# Mutating a minibinder against Cas4

The target is the bacterial CRISPR-associated exonuclease Cas4.

Target sequence: MNTVDFQFITPSHVLHYLFCPRFAYFLYVLHIDEHENRRRLVMKGRDIHALKMVQNKEYLRSKIGVKDKVIDLYLSSHKLHLVGRVDEALFLNDGTAAPLDYKFAFWENRIYKTLRIQQTLYALLIEEKYNIPVHKAYLVYVRSKNHIEELPITLETKKNALDIVHEIFSIVNDGSFPNAKVSKRKCEDCAFRNICVR

Starting binder: MIDIFDVVPKDFFEEIFAFVVALNEKHGLNISEEELREVLSEEFPEYAEEIKKAIEENDFEKYKELQDKLKPLMKEKIKEIIRERKKQ

Predicted starting complex, target first:
């Protein structure tokens, strides 16, 4: 039986893989549900509410130089087998496009690798849909008074993101148990620590 | 009427959408995202109300419980839509 349910990669698949390849294996190859961190789910629900309130703030877009935008954009790529929902797709005055994503979080003076990969995936989806180049992405840190960070999107960042997508498909298609090349500290927080051979 | 995808997390929606896109490809169908949002919101209005209430009450256990129950029901409804489209 083929794995119809896993024929397409989402940003969540990528984030789970970046946490640990075995974490993605347990979720997506073995289909073992994750039951930890329930309080984070309530925060996610509140984040959705807060996000809807922020998405209509026109002044944020004037700082960036936005000509037009699309909100809550669903994107798929049959070529890349990639699916995502972009908070906003911006069409900039310089003739490029950019994803914009809201984070219900404080700005911590760095952009985490997971966010960089996620935004790069959205960039690839936007480029395919509109045939407009994407050279940057934007992150809005809502809890830091809508602090805006610009993230460069380059050929190298696109290649890195696609390599990760390929690795995830390799794990799923092979059905083989991957190496867990992560620190033991991450394993202490892992929902699957009791069944993982480490 | 509450759009059910306004009260669930982004990753919940992305999983459902990925499921639909995969089934569209497998069966040569073209169910749109807009059609899907409408059909699923119409099918599960009580879930949308209960999830919204759980958010307002900060009831994280109920919020998670409702999502866990809803996801397989949405996937089953989507399979039903696919089966009906294939008969035509």

Every structure and verdict here comes from prediction, not from measured binding.

## E14D

Glu14, in the binder's first helix, touches target Thr10, Pro11, Gly84 and Arg85, and hydrogen-bonds to Tyr122 and the Arg85 backbone. Does E14D undermine what the starting design, our reference, does well?

No, it is predicted to keep pace, and the reference stands. The shorter aspartate reaches only target Thr10 and Pro11, the binder shifts, and its Asp6 and Lys10 lose salt bridges. The contacts do not explain why this costs so little.

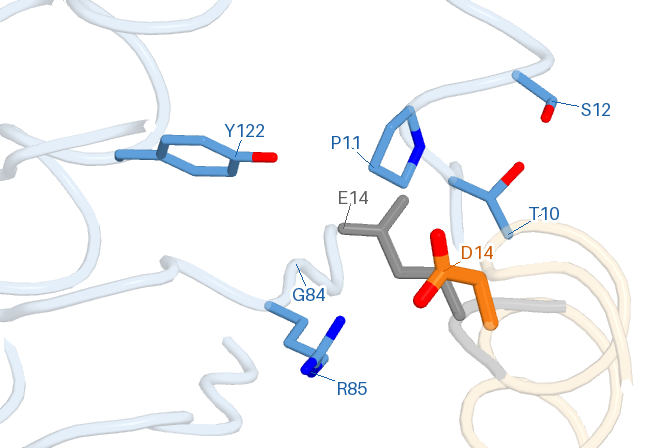
E14D near target Thr10, Pro11, Arg85 and Tyr122, with the old side chain gray, the new one orange and target residues blue. Dashes in these pictures mark polar contacts in a single prediction; the description keeps to bonds found in a majority of the models.

## F13S

Binder Phe13, also in helix 1, rests against target Tyr74 and Arg85. Is F13S harmful or helpful?

Very helpful, the prediction says, and this becomes the reference. Serine still touches target Tyr74 and hydrogen-bonds to Arg85, which also gains a salt bridge with binder Asp6. A small polar group probably suits the arginine better than a bulky ring.

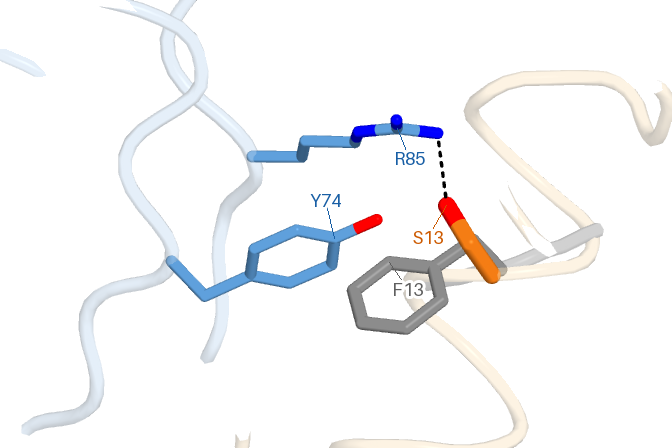
F13S beside target Tyr74 and Arg85.

## F17M and A22F

Along helix 1, binder Phe17 touches target Tyr74, and binder Ala22 meets target Phe8. Do F17M and A22F improve, impair or maintain predicted binding?

They likely impair it. Methionine keeps target Tyr74 and the new ring adds Asp5 and Phe6, but binder Asp6 loses its bridge to target Arg85. That loss may matter, though neither mutation can be blamed alone.

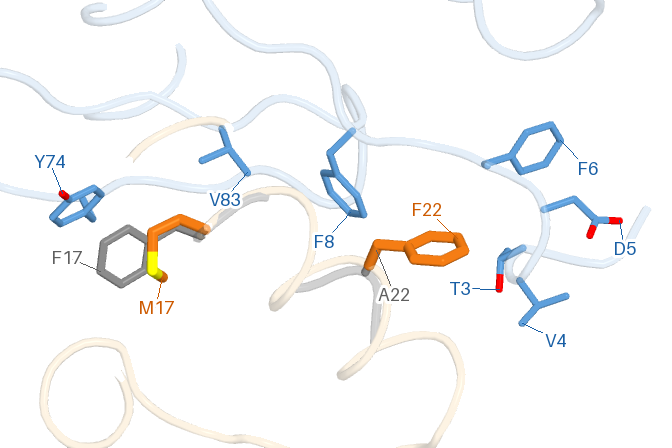
F17M and A22F with target Asp5, Phe6, Phe8 and Tyr74.

## E25K

Binder Glu25, late in helix 1, lies against target Phe8 and His78. What is the net effect of E25K on binding?

Essentially none is predicted, so the reference stays. Lysine keeps target His78 and trades Phe8 for Phe6, suggesting that either charge is acceptable here.

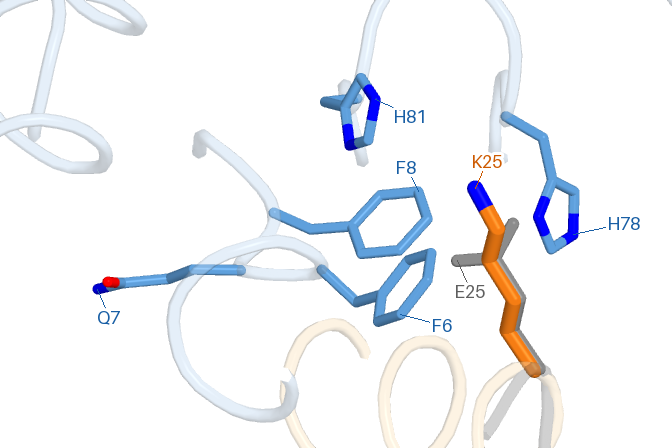
E25K near target Phe6, Phe8 and His78.

## V21I and A22D

In helix 1, binder Val21 sits among target Phe8, Ser76 and Val83, and binder Ala22 shares that phenylalanine. Are V21I and A22D beneficial, detrimental or neutral?

Strongly detrimental, as modelled. Isoleucine retains only target Phe8, aspartate just grazes Asp5 and Gln7, and Arg85 loses bonds to binder Asp6 and Lys10. A poorly fitting branch, a short unpaired acid or both could be responsible.

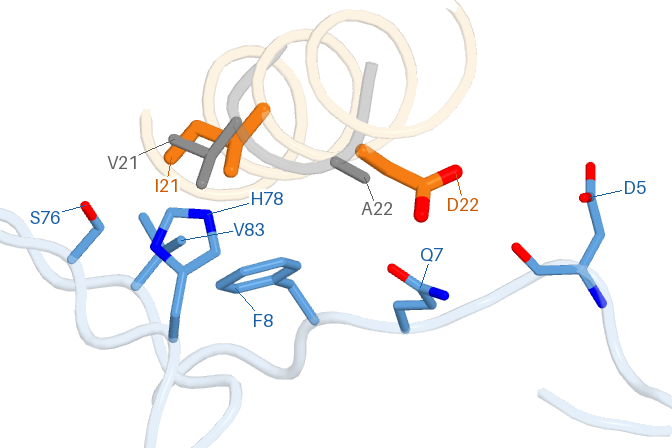
V21I and A22D among target Gln7, Phe8, Ser76 and Val83.

## D6I

Asp6, in the binder's opening loop, forms salt bridges with target Lys52 and Arg85, close to the like-charged Asp72. Does D6I help, hurt or make no difference?

It is predicted to hurt badly. The binder shifts, placing isoleucine against target Lys103 and Phe104, and binder Phe5 and Lys10 lose hydrogen bonds to target Arg85. The new packing apparently cannot replace this polar network.

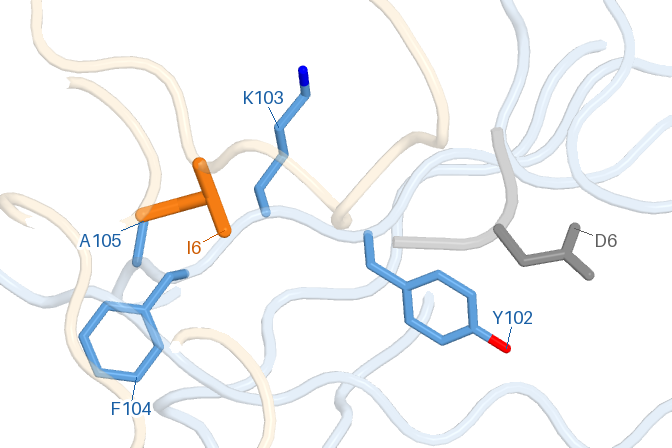
D6I near target Lys103 and Phe104, with the old binder laid onto the new pose.

## F5I and A22H

The backbone of binder loop residue Phe5 hydrogen-bonds to target Arg85, while binder Ala22 touches target Phe8. Do F5I and A22H undermine the reference?

Yes, according to the prediction. Histidine contacts target Gln7 and Phe8, but isoleucine only brushes Tyr74 and Arg85. The lost backbone bond is a plausible cause, although the mutations are not tested separately.

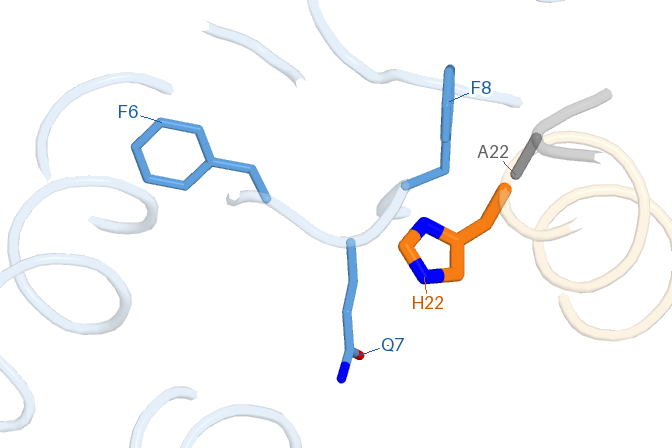
A22H beside target Phe6, Gln7 and Phe8.

## A18I

Binder Ala18, midway along helix 1, nestles against target Val83. Is A18I harmful or helpful?

Very harmful, it appears from the model. No reliable placement emerges, so new contacts are unknown. There may simply be too little room for a branched side chain.

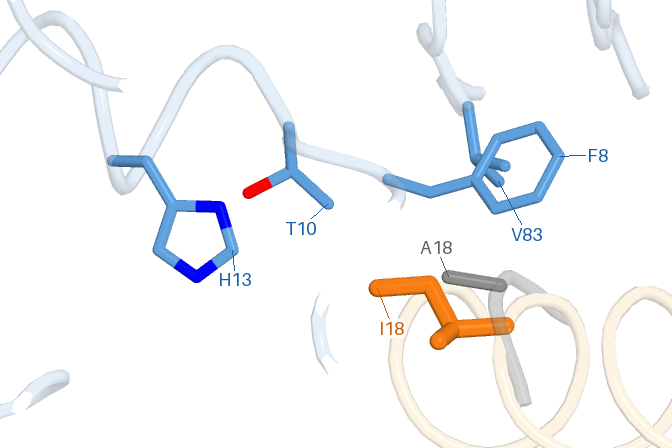
A18I with target Phe8, Thr10, His13 and Val83.

## A22F and E33F

Binder Ala22 contacts target Phe8, and binder Glu33, in helix 2, leans on target Tyr74. Do A22F and E33F improve, impair or maintain predicted binding?

They likely improve it, and both enter the reference. In a shifted pose, binder Phe22 meets target Asp5 and Phe6, binder Phe33 meets target Tyr74, and binder Phe60 and Tyr63 reach target Ile48. Pairing aromatic rings may help, but A22F also appeared in a poorer design, and neither mutation is isolated.

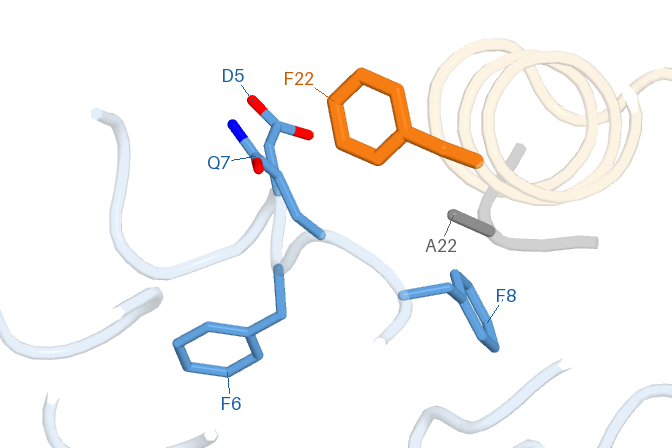
A22F near target Asp5, Phe6 and Phe8.

## I55A

Binder Ile55, in helix 3, now contacts target Ile48, His49 and Ala50. What is the net effect of I55A?

A predicted loss in binding. Alanine makes only glancing contact with target Ile48 and Met53, probably burying less nonpolar surface.

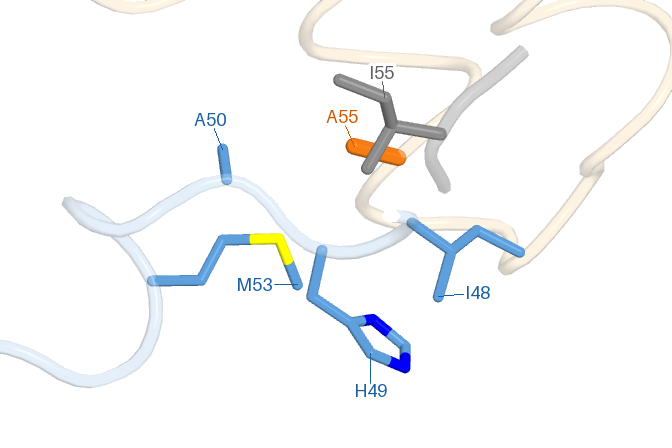
I55A with target Ile48, His49, Ala50 and Met53.

## S13Y and E25I

Binder Ser13 touches target Tyr74 and hydrogen-bonds to Arg85, while binder Glu25 touches target His78. Which label fits S13Y with E25I: beneficial, detrimental or neutral?

Detrimental, by a wide predicted margin. There is no trustworthy pose to inspect. Restoring a ring at position 13 plausibly reverses the benefit of F13S, though E25I may contribute.

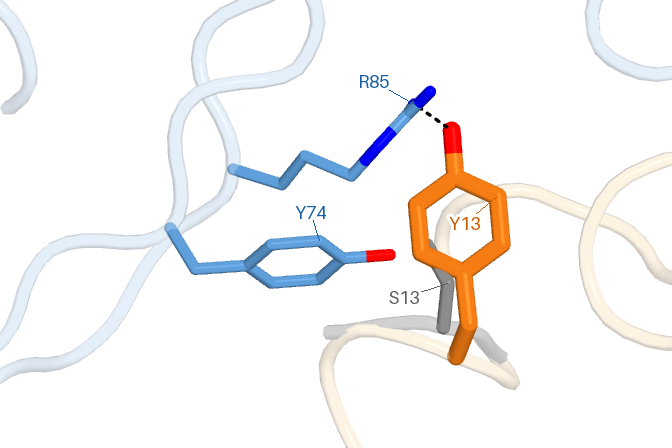
S13Y beside target Tyr74 and Arg85.

## E14F and Y63M

Binder Glu14 hydrogen-bonds to target Tyr122 and the Arg85 backbone, and binder Tyr63, in helix 4, touches target Ile48. Do E14F and Y63M help, hurt or change nothing?

They hurt, in the model. The pose moves, with phenylalanine against target Thr10, Pro11 and Arg85, and methionine against Leu41 and Gly45. Phenylalanine cannot replace glutamate's hydrogen bonds, which may explain part of the joint loss.

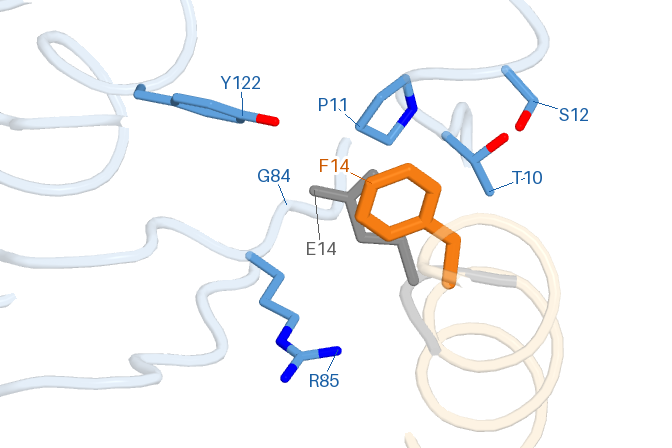
E14F among target Thr10, Pro11, Arg85 and Tyr122.

## R37Y and Y63F

Binder Arg37, in helix 2, forms a salt bridge with target Asp72 near Arg85, and binder Tyr63 rests on target Ile48. Do R37Y and Y63F undermine the reference?

Yes, the predicted damage is severe. Neither new ring holds a lasting contact, and the shifted binder's Ala18 and Phe60 leave target Val83 and Ile48, respectively. Losing footholds on two helices probably unsettles the interface.

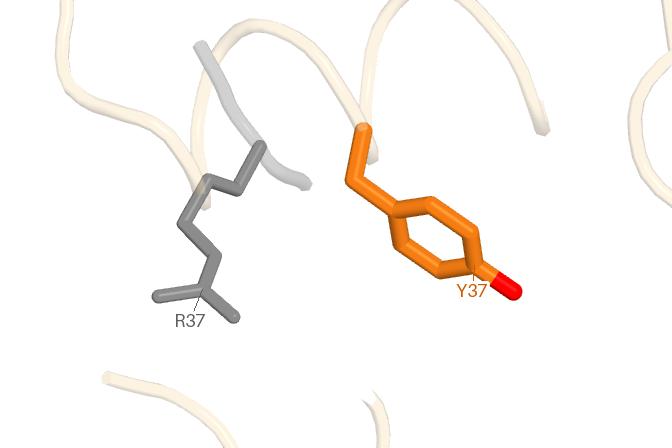
R37Y, with the old binder laid onto the new pose and no target residue near enough to draw.

## F22Y and N58D

Binder Phe22 touches target Asp5 and Phe6, while binder loop residue Asn58 hydrogen-bonds to target Asp47 and the Ile48 backbone. Are F22Y and N58D harmful or helpful?

Neither, by prediction, so they are not kept. Tyrosine hydrogen-bonds to target Asp5 and adds Gln7 and Phe8, while aspartate instead pairs with target Arg143. Gains and losses may cancel.

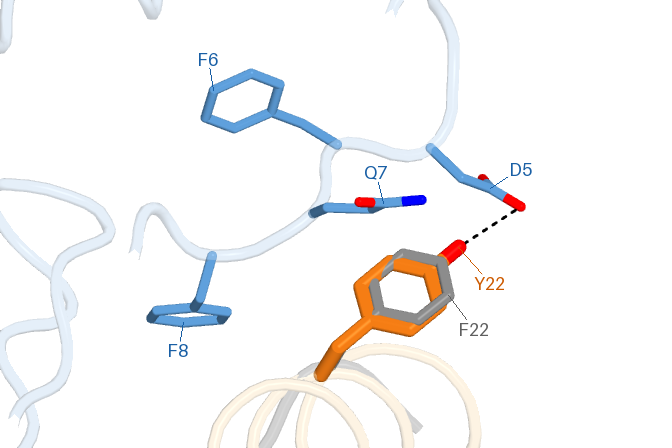
F22Y with target Asp5, Phe6, Gln7 and Phe8.

## D6W

Binder Asp6 now touches target Lys52 and lies near Asp72, without its earlier salt bridges. Does D6W improve, impair or maintain predicted binding?

It likely maintains it, leaving the reference unchanged. In a shifted pose, tryptophan meets target Val54 and makes a backbone-to-backbone hydrogen bond with Ala50. Unlike D6I, this mutation has no salt bridges at position 6 to break, which may explain the tolerance.

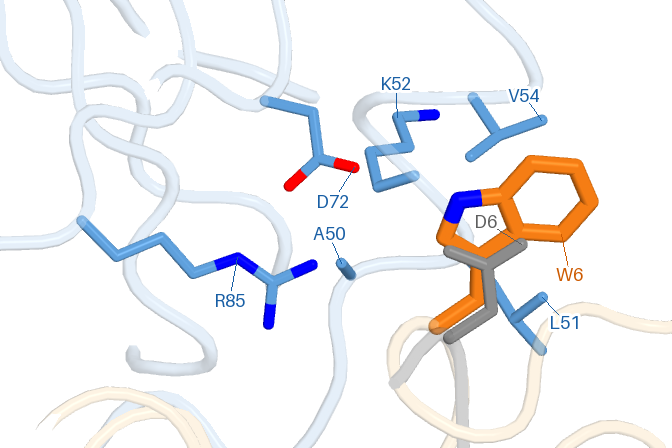
D6W near target Ala50, Lys52, Val54 and Asp72.

## E14D and F33M

Binder Glu14 bonds to target Arg85 and Tyr122, and binder Phe33 lies on target Tyr74. What is the net effect of E14D with F33M?

A large predicted loss in binding. Methionine keeps target Tyr74, but aspartate retains only Pro11, and as the pose shifts binder Lys10 loses its bridge to target Asp87. Since E14D alone was tolerated earlier, F33M or the changed background presumably matters.

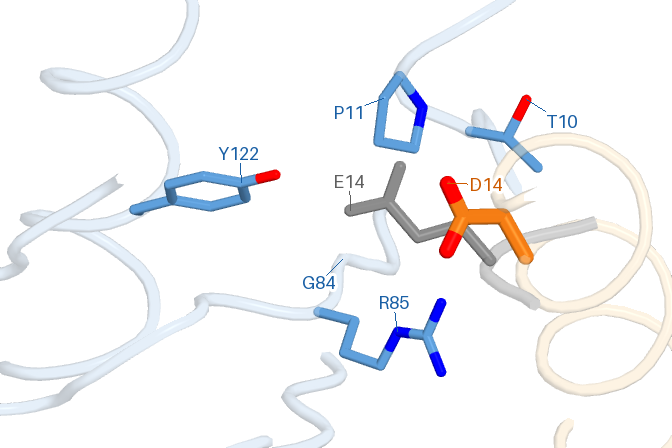
E14D with target Pro11, Arg85 and Tyr122.

## V21E and F22E

Binder Val21 touches target Phe8 and Ser76, and binder Phe22 touches target Asp5 and Phe6. Are V21E and F22E beneficial, detrimental or neutral?

Beneficial, as computed, and this becomes the reference. Binder Glu21 hydrogen-bonds to target Ser76 and His78 while contacting Phe8 and Val83, and binder Glu22 bonds to the target's Phe8 backbone. The pose shifts, restoring the bridge from binder Asp6 to target Lys52. Glutamate's length probably allows both packing and polar bonding, though the pair shares the credit.

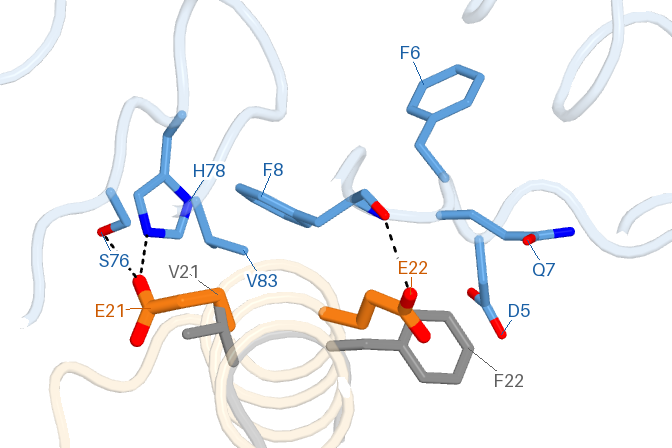
V21E and F22E among target Phe8, Ser76, His78 and Val83.

## E21G and R37A

Binder Glu21 hydrogen-bonds to target Ser76 and His78, and binder Arg37 pairs with target Asp72. Do E21G and R37A help, hurt or leave things level?

They are predicted to hurt greatly. Glycine scarcely reaches target Phe8 and His78, and alanine finds no stable partner. Removing two polar anchors is the likely cause, and glycine may also loosen the helix.

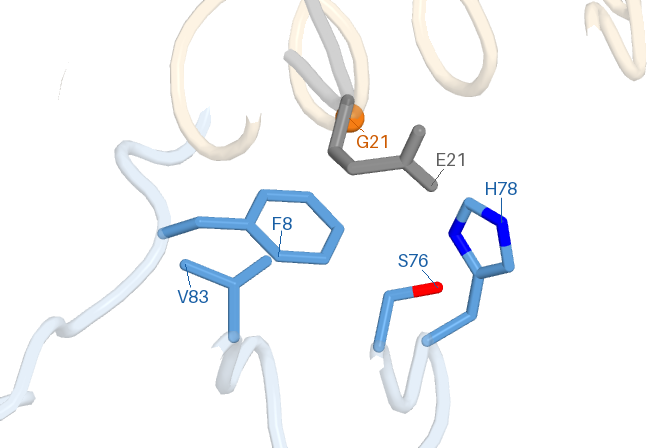
E21G near target Phe8, Ser76, His78 and Val83.

## What Cas4 wants from a binder

The best design carries F13S, V21E, A22E and E33F. It ranks far above the start, and its interface is predicted with confidence.

Best design: MIDIFDVVPKDFSEEIFAFVEELNEKHGLNISFEELREVLSEEFPEYAEEIKKAIEENDFEKYKELQDKLKPLMKEKIKEIIRERKKQ

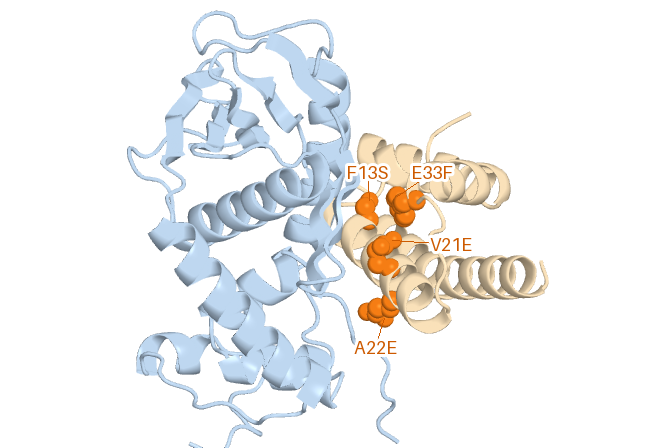
The whole complex, with the target pale blue, the binder pale orange and side chains that differ from the start as orange spheres.

The predictions favor a polar network around target Arg85, supplied by the binder's Phe5 backbone, Asp6, Lys10, Ser13 and Glu14. A small hydrogen-bonding residue at position 13 has the clearest support. Further along helix 1, they favor alanine at 18 and glutamates together at 21 and 22, while 25 accepts either charge. Elsewhere on the binder, they prefer a sizeable nonpolar side chain at 55 and, on evidence from paired mutations only, phenylalanine at 33, arginine at 37 and tyrosine at 63.

They argue against bulk at binder positions 13 and 18, trimming side chains that anchor the helices, and trading established salt bridges or hydrogen bonds for nonpolar contact alone.